Target, PTS sugar transporter subunit IIA from Myxococcia (possibly one domain of it): MRFSDLLTPARISTTLRVSSKDEALEALGHLLIQDSELSEASTVIQVLRDRESLASTGVGDEVAIPHGRLPNLTQIIAAIAIAPDGVDFDSIDRRPVRIFVAVLAPDRAPGDHLRVLARVSRLLRDARVRAELIAATSPDQVLSILLAEEAQLR
Starting design, an 89-residue minibinder: SSSSDDDLSLEEYKEFFIEFLEEFSDPGSISFRIGAIQFLYDELAIYVKRILEDEESSEEEKEEALEFLEEIKEKYEKKVKKLRKKAKQ

Co-folded model of the target and the binder:
Amino acid sequence: MRFSDLLTPARISTTLRVSSKDEALEALGHLLIQDSELSEASTVIQVLRDRESLASTGVGDEVAIPHGRLPNLTQIIAAIAIAPDGVDFDSIDRRPVRIFVAVLAPDRAPGDHLRVLARVSRLLRDARVRAELIAATSPDQVLSILLAEEAQLR
Amino acid sequence: SSSSDDDLSLEEYKEFFIEFLEEFSDPGSISFRIGAIQFLYDELAIYVKRILEDEESSEEEKEEALEFLEEIKEKYEKKVKKLRKKAKQ
């Protein structure tokens, strides 16, 4: 399964503008419920907050991978938000974050969740890919970049 | 019930993490490589914590989870130390 299969255009934003880490998590929660089996952003936002409180998911080079688990979820789903102006997110390298990849997983499949998180890290390790994502202006452009990169990982 | 059809054994999680460490040996900035490695290590540590806190886990399962965590911690720390030395050179 490709990471791109976990996304829909409705769960991609290229225009995220928020003032804080918590506002970013709130926006990601609202994005994650779009086109999904979830209906309540507040539950999703709290799941992201709880995980973030254990250790920052800002991995460096302007990337964060906020994530969490929901017992009622039946499939892994993802959202992407591009913040062109950056967000202070307490990243390990102390740089602002411009690429948010949010992932929600069922409680029952910790191995699948870990594999998705590792695959996101692989896709985003390339500085060219990160620059293309930051410059993207539409959900379709984001999907095209990811599909092209995933095809090369085969 | 506690098991899932697609869940990994502790040995499979260890092999997965070792492969991940090798993937991040060459490309990307050193900062991103350290961050990605730390990120994945943190997820495995959280997984072990859930085993330790689960009332259905046996004492043997808890001991195996702690041994697993110690093994991946050693590999994680060794790799990060190597990467930090590379950044100084």

Everything here about structure or binding is a computational prediction; no laboratory measurement stands behind any of it.

Step 1: Gly35 to Phe

Problem: Following the swap of binder Gly35 to Phe, how does the design compare with the starting design, the best so far, in its predicted binding to the target?

Solution: It is predicted to bind far worse, so the starting design remains the best. Gly35 sits on helix 2, where it only grazes the target's Val59 and Ile92. Phe35 does find contacts, with Val59 and Ile65, but the whole binder shifts in the model. Binder Tyr13 loses its hydrogen bond to the backbone of the target's Gly111, and binder Phe16 loses Ala118. New contacts from Phe20 and Phe39 don't make up for this. A likely reason is size: a large ring takes up space where glycine needs almost none.

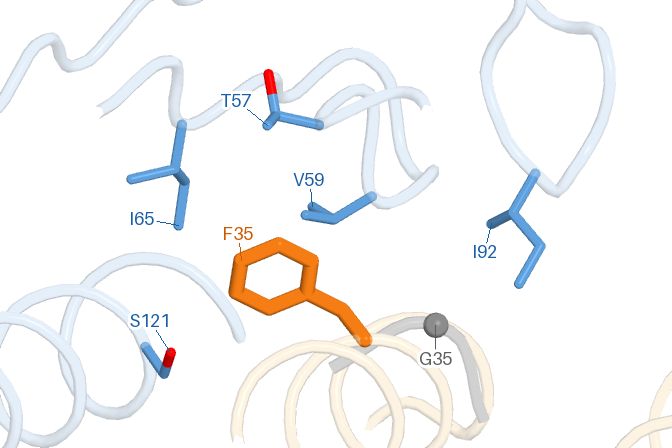
Close-up of Gly35 to Phe, with the old side chain in gray, the new one in orange and target residues, including Val59, Ile65 and Ile92, in blue. In every panel, a dashed line is a polar contact in that particular model; the text goes by what most predictions agree on, which may be fewer bonds.

Step 2: Leu8 to Ile, Glu23 to Gln, Ile34 to Val

Problem: Would one anticipate that the variant with Leu8 to Ile, Glu23 to Gln and Ile34 to Val binds the target less well than the best design so far?

Solution: Yes, weaker binding is predicted, and the starting design stays in place. Glu23, on helix 1, forms a salt bridge with the target's Arg122. Gln23 still hydrogen-bonds to Arg122, and the backbone at position 23 still hydrogen-bonds to Arg125, but the salt bridge is gone. Ile8, in the loop before helix 1, keeps its contact with Gly111, while Val34 on helix 2 loses a faint touch on Ile92. The lost negative charge is a plausible cause, since this patch of the target is rich in arginine, but the three swaps are not separated here.

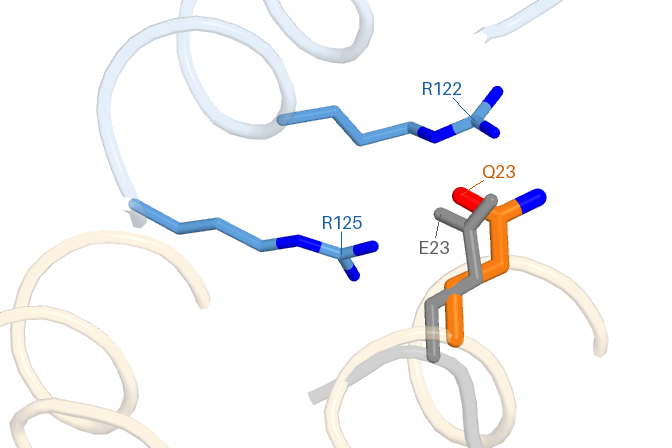
Close-up of Glu23 to Gln beside the target's Arg122 and Arg125.

Step 3: Asp6 to Gly, Phe20 to Val, Phe32 to Tyr

Problem: Should we expect Asp6 to Gly, Phe20 to Val and Phe32 to Tyr to leave binding to the target intact, or to change it?

Solution: Change it, for the better, according to the prediction. All three swaps are carried forward. Tyr32, on helix 2, keeps every contact Phe32 had, with the target's Val59, Asp61, Val63, Leu124 and Arg125, and adds a hydrogen bond to the backbone of Ser121. In the N-terminal loop, Gly6 removes a negative charge that sat near the target's Asp112. Val20, on helix 1, gives up contacts with Ala118 and Ser121. The added hydroxyl of Tyr32 may well help, because it gains a polar contact at no cost to the packing, but the gain belongs to the set.

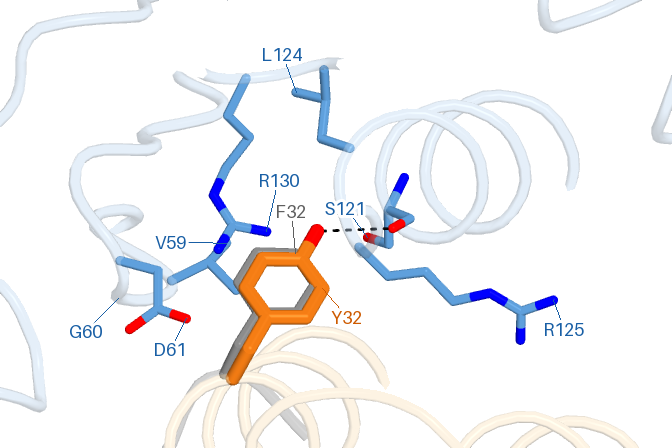
Close-up of Phe32 to Tyr among target residues including Val59, Asp61, Ser121, Leu124 and Arg125.

Step 4: Asp7 to Ser, Phe39 to Gln, Tyr47 to Arg

Problem: If the best design so far took on Asp7 to Ser, Phe39 to Gln and Tyr47 to Arg, would it be predicted to hold the target more firmly?

Solution: No, about as firmly as before, so these swaps are not kept. Phe39, on helix 2, packs against the target's Thr57, Val59, Ile65, His67 and Leu117. Gln39 keeps only Val59 and His67, but gains a hydrogen bond to the backbone of Ile65. Ser7, in the loop, still rests on Pro110, as Asp7 did. Arg47, farther along helix 2, also stays on Pro110, though it brings a positive charge near the target's Arg69. Perhaps the new hydrogen bond offsets the lost packing at position 39.

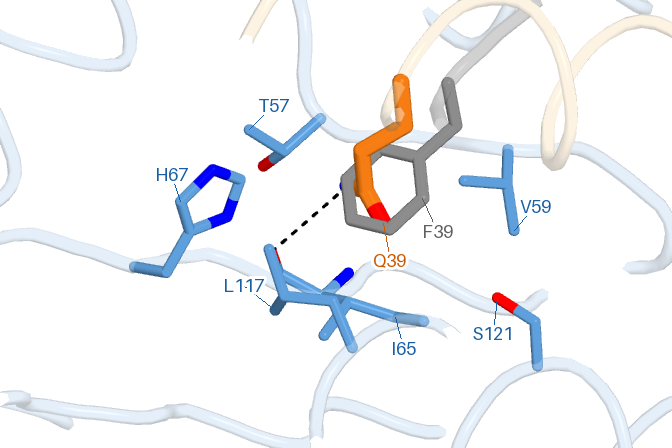
Close-up of Phe39 to Gln near the target's Val59, Ile65, His67 and Leu117.

Step 5: Phe16 to Trp, Asp42 to Glu, Glu43 to His

Problem: Following Phe16 to Trp, Asp42 to Glu and Glu43 to His, how does the binder compare with the best design so far in predicted binding?

Solution: It is predicted to bind far worse, and the swaps are dropped. The model gives no trustworthy placement for this variant, so its new contacts can't be read. What is at stake is clearer. Phe16, on helix 1, packs on the target's Leu114 and Ala118. Glu43, on helix 2, forms a salt bridge with Arg51, hydrogen-bonds to His67 and packs on Leu117. Asp42 has only a slight touch on Ala55. Histidine lacks glutamate's full negative charge, so losing the partner for Arg51 is one possible cause among the three swaps.

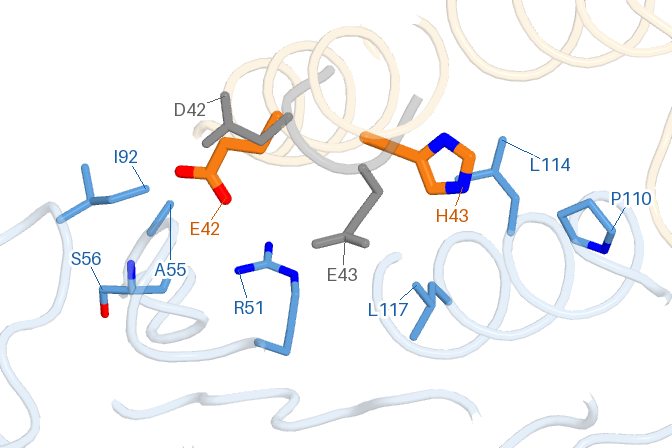
Close-up of Glu43 to His and Asp42 to Glu, the variant laid onto the earlier design's pose, with the target's Arg51, Ala55 and Leu117 among the residues drawn.

Step 6: Phe24 to Val

Problem: Would one anticipate that the Phe24 to Val variant binds the target less well than the best design so far?

Solution: Yes, weaker binding is predicted, and Phe24 stays. This helix 1 residue packs on the target's Ser121, Arg122 and Arg125. Val24 keeps no more than a light touch on Ser121. Nearby, binder Glu23 loses its salt bridge with Arg125, and Leu40 loses Leu117 and Ala118. Val20 picks up Ala118 and Arg50 pairs with the target's Asp107, without rescuing the prediction. The swap stands alone, so the drop is its own; valine is probably too small to cover the surface the phenylalanine ring covers.

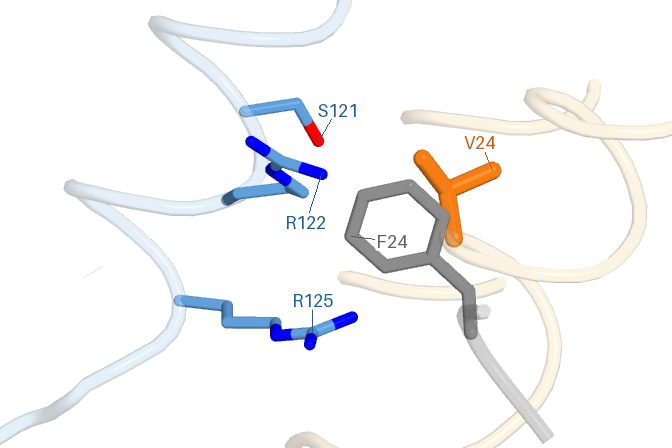
Close-up of Phe24 to Val beside the target's Ser121, Arg122 and Arg125.

Step 7: Asp7 to Phe, Phe16 to Tyr, Gly35 to Tyr

Problem: Should we expect Asp7 to Phe, Phe16 to Tyr and Gly35 to Tyr to leave binding to the target intact, or to change it?

Solution: Change it, much for the worse, in the prediction. Nothing is carried forward. Once more the model can't place the variant reliably, so only the earlier contacts can be described: loop residue Asp7 on the target's Pro110, Phe16 of helix 1 on Leu114 and Ala118, and Gly35 of helix 2 just brushing Val59 and Ile92. The bulk of Tyr35 is a reasonable suspect, since Phe at the same position also does badly in step 1, but the other two swaps may share the blame.

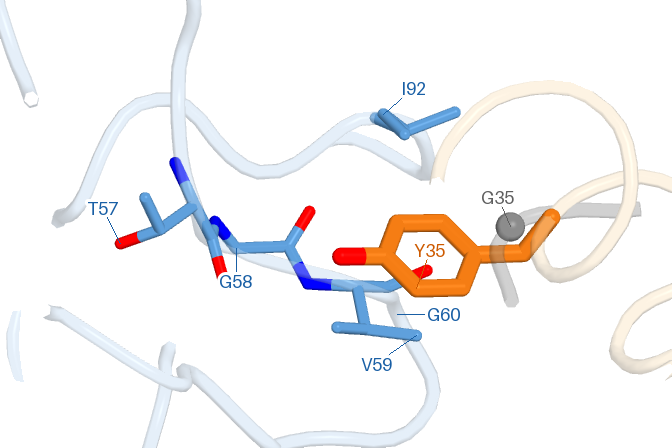
Close-up of Gly35 to Tyr, the variant laid onto the earlier design's pose, near the target's Val59 and Ile92.

Step 8: Asp7 to Glu, Tyr13 to Phe, Gln38 to Met

Problem: If the best design so far took on Asp7 to Glu, Tyr13 to Phe and Gln38 to Met, would it be predicted to hold the target more firmly?

Solution: No, less firmly, and the swaps are set aside. Glu7, in the loop, loses the contact Asp7 has with the target's Pro110. Phe13, on helix 1, keeps Leu114 but not Gly111. Met38, on helix 2, packs on Ile92 just as Gln38 does. Around them, binder Phe16 loses Leu114 and Leu40 loses Leu117, while Arg50 gains a salt bridge with Asp107. The scattered loss of packing may outweigh that new charge pair, though no single swap can be held responsible.

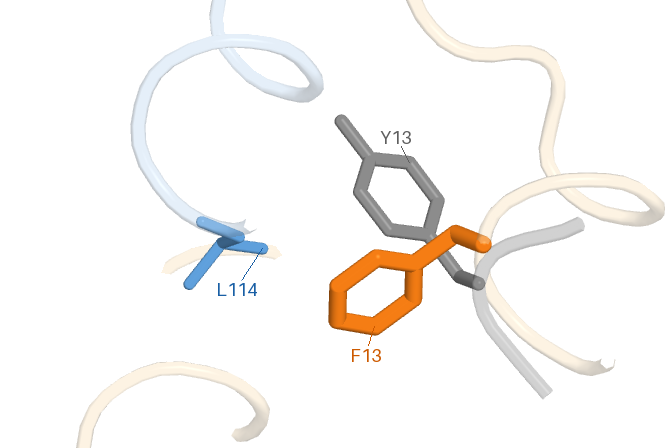
Close-up of Tyr13 to Phe at the target's Leu114, with the old binder laid onto the new pose.

Step 9: Tyr47 to Leu

Problem: Following Tyr47 to Leu, how does the binder compare with the best design so far in predicted binding?

Solution: It is predicted to bind better, and Leu47 joins the three swaps from step 3. Position 47 lies toward the end of helix 2. Tyr47 packs on the target's Pro110; Leu47 does the same and also reaches Leu114. With only one swap made, the gain can be assigned to it. The likely reason is that a purely nonpolar side chain suits a spot lined by proline and leucine.

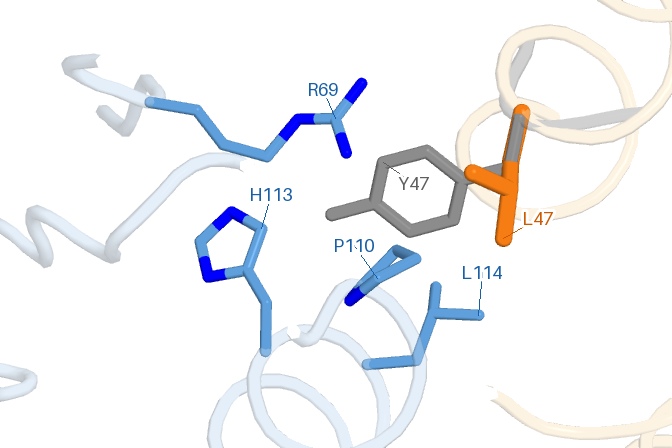
Close-up of Tyr47 to Leu near the target's Pro110 and Leu114.

Step 10: Tyr13 to Val, Phe24 to Asp, Ser29 to Arg

Problem: Would one anticipate that the variant with Tyr13 to Val, Phe24 to Asp and Ser29 to Arg binds the target less well than the best design so far?

Solution: Yes, far weaker binding is predicted, and the step 9 design stands. Asp24, on helix 1, loses all of Phe24's steady contacts with the target's Ser121, Arg122 and Arg125. Arg29, in the loop between helices 1 and 2, loses the hydrogen bond Ser29 makes to Asp61. Val13 keeps Leu114 but drops Gly111. Asp7 gains contacts at Ala109 and Asp112, which is not enough. Asp24 may be too small to replace the ring, despite a charge that should suit the nearby arginines, but the swaps come as a group.

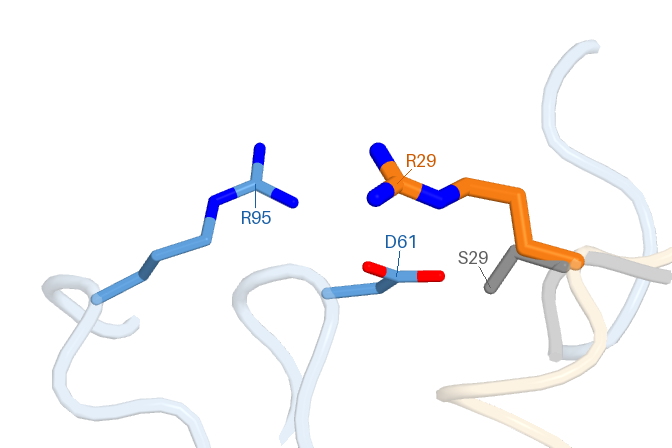
Close-up of Ser29 to Arg near the target's Asp61 and Arg95.

Step 11: Leu8 to Ile

Problem: Should we expect Leu8 to Ile, on its own, to leave binding to the target intact, or to change it?

Solution: Leave it intact: the prediction is about the same, and Leu8 is retained. In the loop before helix 1, Leu8 packs on the target's Gly111, whereas Ile8 touches Gly111 and Arg115 only lightly. Binder Tyr13 also loses Gly111, while Tyr32 gains packing on Ser121. Leucine and isoleucine are alike in size and greasiness, which probably explains the small effect. It also makes Ile8 a less likely culprit in step 2.

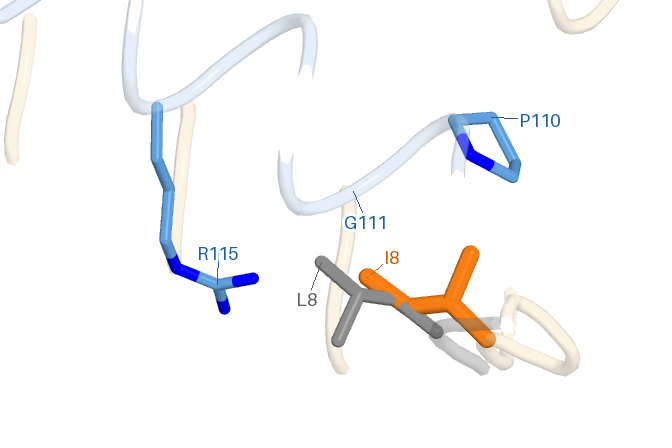
Close-up of Leu8 to Ile near the target's Pro110, Gly111 and Arg115.

Step 12: Ala36 to Ser

Problem: If the best design so far took on Ala36 to Ser, would it be predicted to hold the target more firmly?

Solution: No, about as firmly as before, so Ala36 stays. On helix 2, both alanine and serine lie lightly against the target's Val59 and Ser121. Elsewhere, Tyr32 gains packing on Ser121 and Leu47 loses Leu114. One small side chain replaces another, so little change is unsurprising.

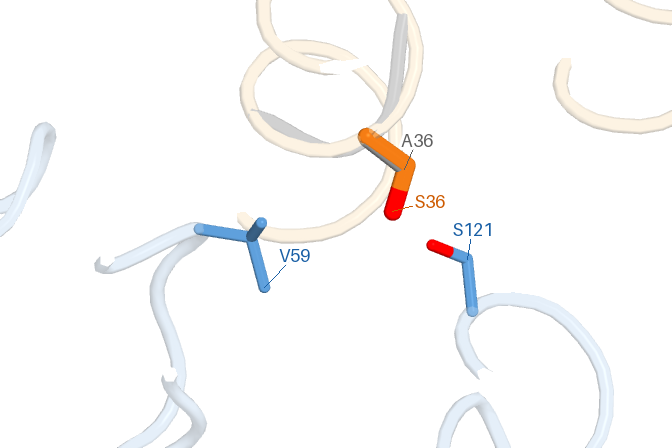
Close-up of Ala36 to Ser beside the target's Val59 and Ser121.

Step 13: Asp5 to Phe, Glu23 to Asp, Lys79 to Ala

Problem: Following Asp5 to Phe, Glu23 to Asp and Lys79 to Ala, how does the binder compare with the best design so far in predicted binding?

Solution: It is predicted to bind better, and all three swaps are carried forward. Asp23, on helix 1, keeps the salt bridge with the target's Arg122 and the backbone hydrogen bond to Arg125, though it gives up Glu23's salt bridge with Arg125. Phe5, in the N-terminal loop, lightly touches Pro110 instead of Arg108. Position 79, on helix 3, has no steady target contact either way. The loop settles differently: Asp7 now packs on Ala109 and Gly111 and hydrogen-bonds to the backbone of Asp112. Those contacts may underlie the gain, but which swap brings them is unresolved.

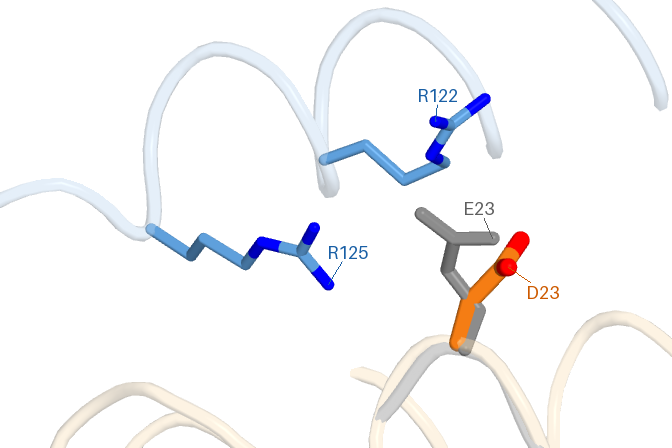
Close-up of Glu23 to Asp beside the target's Arg122 and Arg125.

Step 14: Ser29 to Thr, Ser31 to Ala, Arg33 to Lys

Problem: Would one anticipate that the variant with Ser29 to Thr, Ser31 to Ala and Arg33 to Lys binds the target less well than the best design so far?

Solution: Yes, far weaker binding is predicted, and the step 13 design is kept. The binder shifts in the model. Thr29, in the loop, packs on the target's Arg125 but loses Ser29's hydrogen bond to Asp61. At the start of helix 2, Ala31 trades a faint touch on Asp93 for one on Val59, and Lys33 comes close to Arg125. Asp7 loses its contacts with Ala109 and Gly111. Repulsion between Lys33 and Arg125 may contribute, but the swaps can't be told apart.

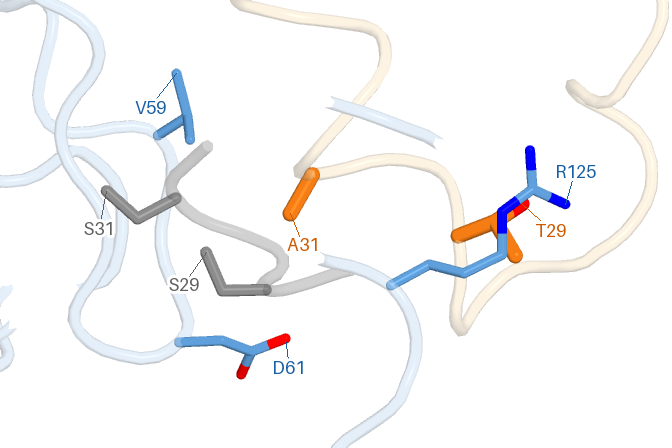
Close-up of Ser31 to Ala and Ser29 to Thr near the target's Val59, Asp61 and Arg125, with the old binder laid onto the new pose.

Step 15: Ile18 to Lys, Ser57 to Ala, Leu83 to Ile

Problem: Should we expect Ile18 to Lys, Ser57 to Ala and Leu83 to Ile to leave binding to the target intact, or to change it?

Solution: Change it, much for the worse, in the prediction; none of the three is kept. In the best design so far, none of these residues steadily touches the target: Ile18 is on helix 1, Ser57 in a loop and Leu83 on helix 3. Yet the pose moves. Ile83 now packs on the target's Ile92 and Asp93, while Asp7 loses its packing on Gly111 and its hydrogen bonds to the backbones of Gly111 and Asp112. That loss may matter, but the contacts don't show which swap sets off the shift.

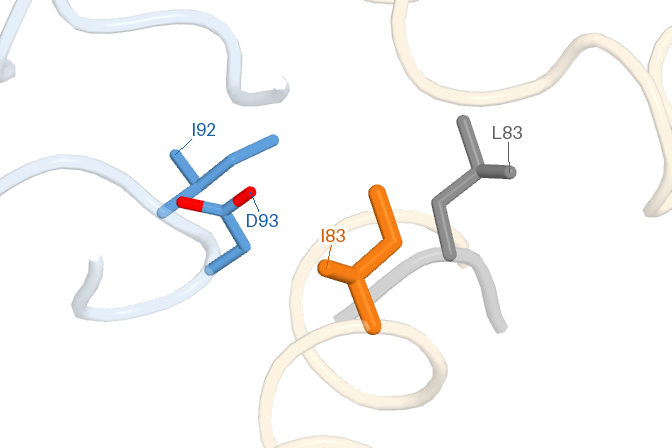
Close-up of Leu83 to Ile near the target's Ile92 and Asp93, with the old binder laid onto the new pose.

Step 16: Asp7 to Lys

Problem: If the best design so far took on Asp7 to Lys, would it be predicted to hold the target more firmly?

Solution: No, less firmly, so Asp7 stays. In its loop, Asp7 packs on the target's Ala109 and Gly111 and hydrogen-bonds to the backbones of Gly111 and Asp112. Lys7 has none of this and packs on Pro110 instead. Leu47 regains Leu114, but Tyr13 loses Gly111 and Glu43 loses Leu114. Lysine's positive charge might seem welcome beside the target's Asp112, so the lost hydrogen bonds probably count for more.

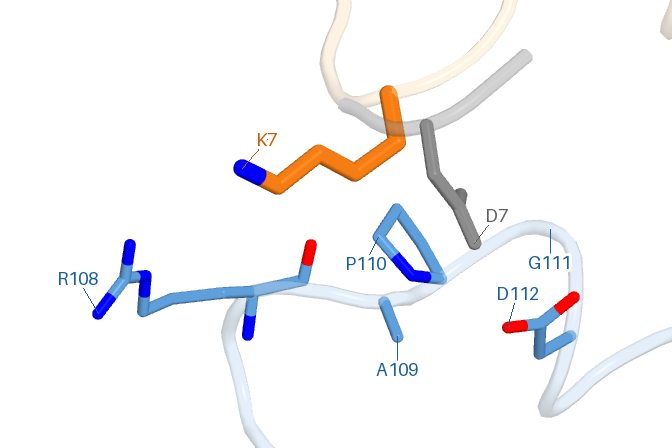
Close-up of Asp7 to Lys near the target's Ala109, Pro110, Gly111 and Asp112.

Step 17: Ser29 to Thr, Ala36 to Pro, Leu40 to Ile

Problem: Following Ser29 to Thr, Ala36 to Pro and Leu40 to Ile, how does the binder compare with the best design so far in predicted binding?

Solution: It is predicted to bind worse, and the swaps are not adopted. The contacts barely explain this. Thr29, in the loop, keeps the hydrogen bond to the target's Asp61. On helix 2, Ile40 still packs on Leu117 and Ala118, and Pro36 even gains packing on Ser121. Proline tends to disturb helices, so Pro36 is a fair suspect, but nothing isolates it.

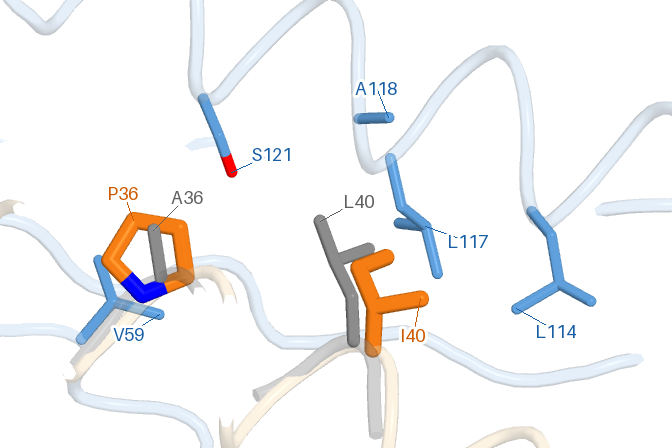
Close-up of Leu40 to Ile and Ala36 to Pro near the target's Leu117, Ala118 and Ser121.

The best design overall

The step 13 design finishes as the best, predicted to bind far better than the starting design. It carries Asp5 to Phe, Asp6 to Gly, Phe20 to Val, Glu23 to Asp, Phe32 to Tyr, Tyr47 to Leu and Lys79 to Ala.

Final design: SSSSFGDLSLEEYKEFFIEVLEDFSDPGSISYRIGAIQFLYDELAILVKRILEDEESSEEEKEEALEFLEEIKEKYEKAVKKLRKKAKQ

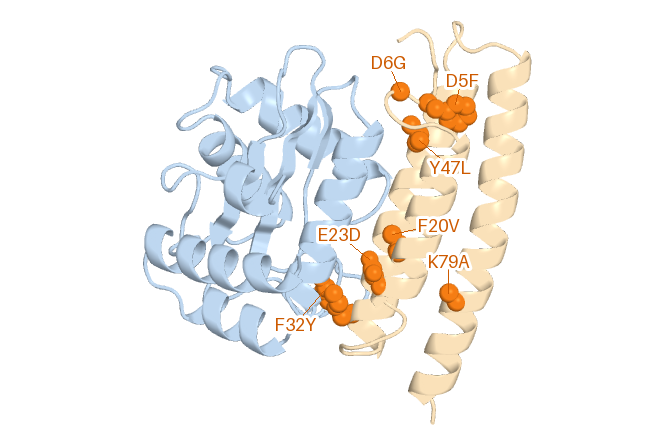
The whole final complex, with the target in pale blue, the binder in pale orange and the side chains that differ from the start as orange spheres.

What this target wants from a binder

The predictions favor a nonpolar face on helices 1 and 2, ringed by well-placed polar groups. Phe24 is the clearest case: it covers the target's Ser121, Arg122 and Arg125, and valine alone weakens the prediction. Leu47 is favored over tyrosine beside Pro110. Tyr32 combines broad packing with a hydrogen bond to the backbone of Ser121, though its benefit is seen only alongside other swaps. Phe39 packs widely, yet glutamine is tolerated there in a mixed set.

Near Arg122, an acidic side chain at position 23 looks best; aspartate appears in a winning set and glutamine in a losing one. Glu43 faces Arg51 and His67 and seems worth keeping, though its only test is a mixed one. In the loop, Asp7 suits the backbones of Gly111 and Asp112 in the final pose, and lysine is disfavored there. Ser29, which hydrogen-bonds to Asp61, is best left alone, since every set that changes it does worse.

The predictions also advise against bulk at Gly35: phenylalanine fails alone and tyrosine fails in company. Position 36 accepts serine, while proline is doubtful. Finally, residues that don't touch the target still deserve care, because step 15 changes three of them and the whole pose moves.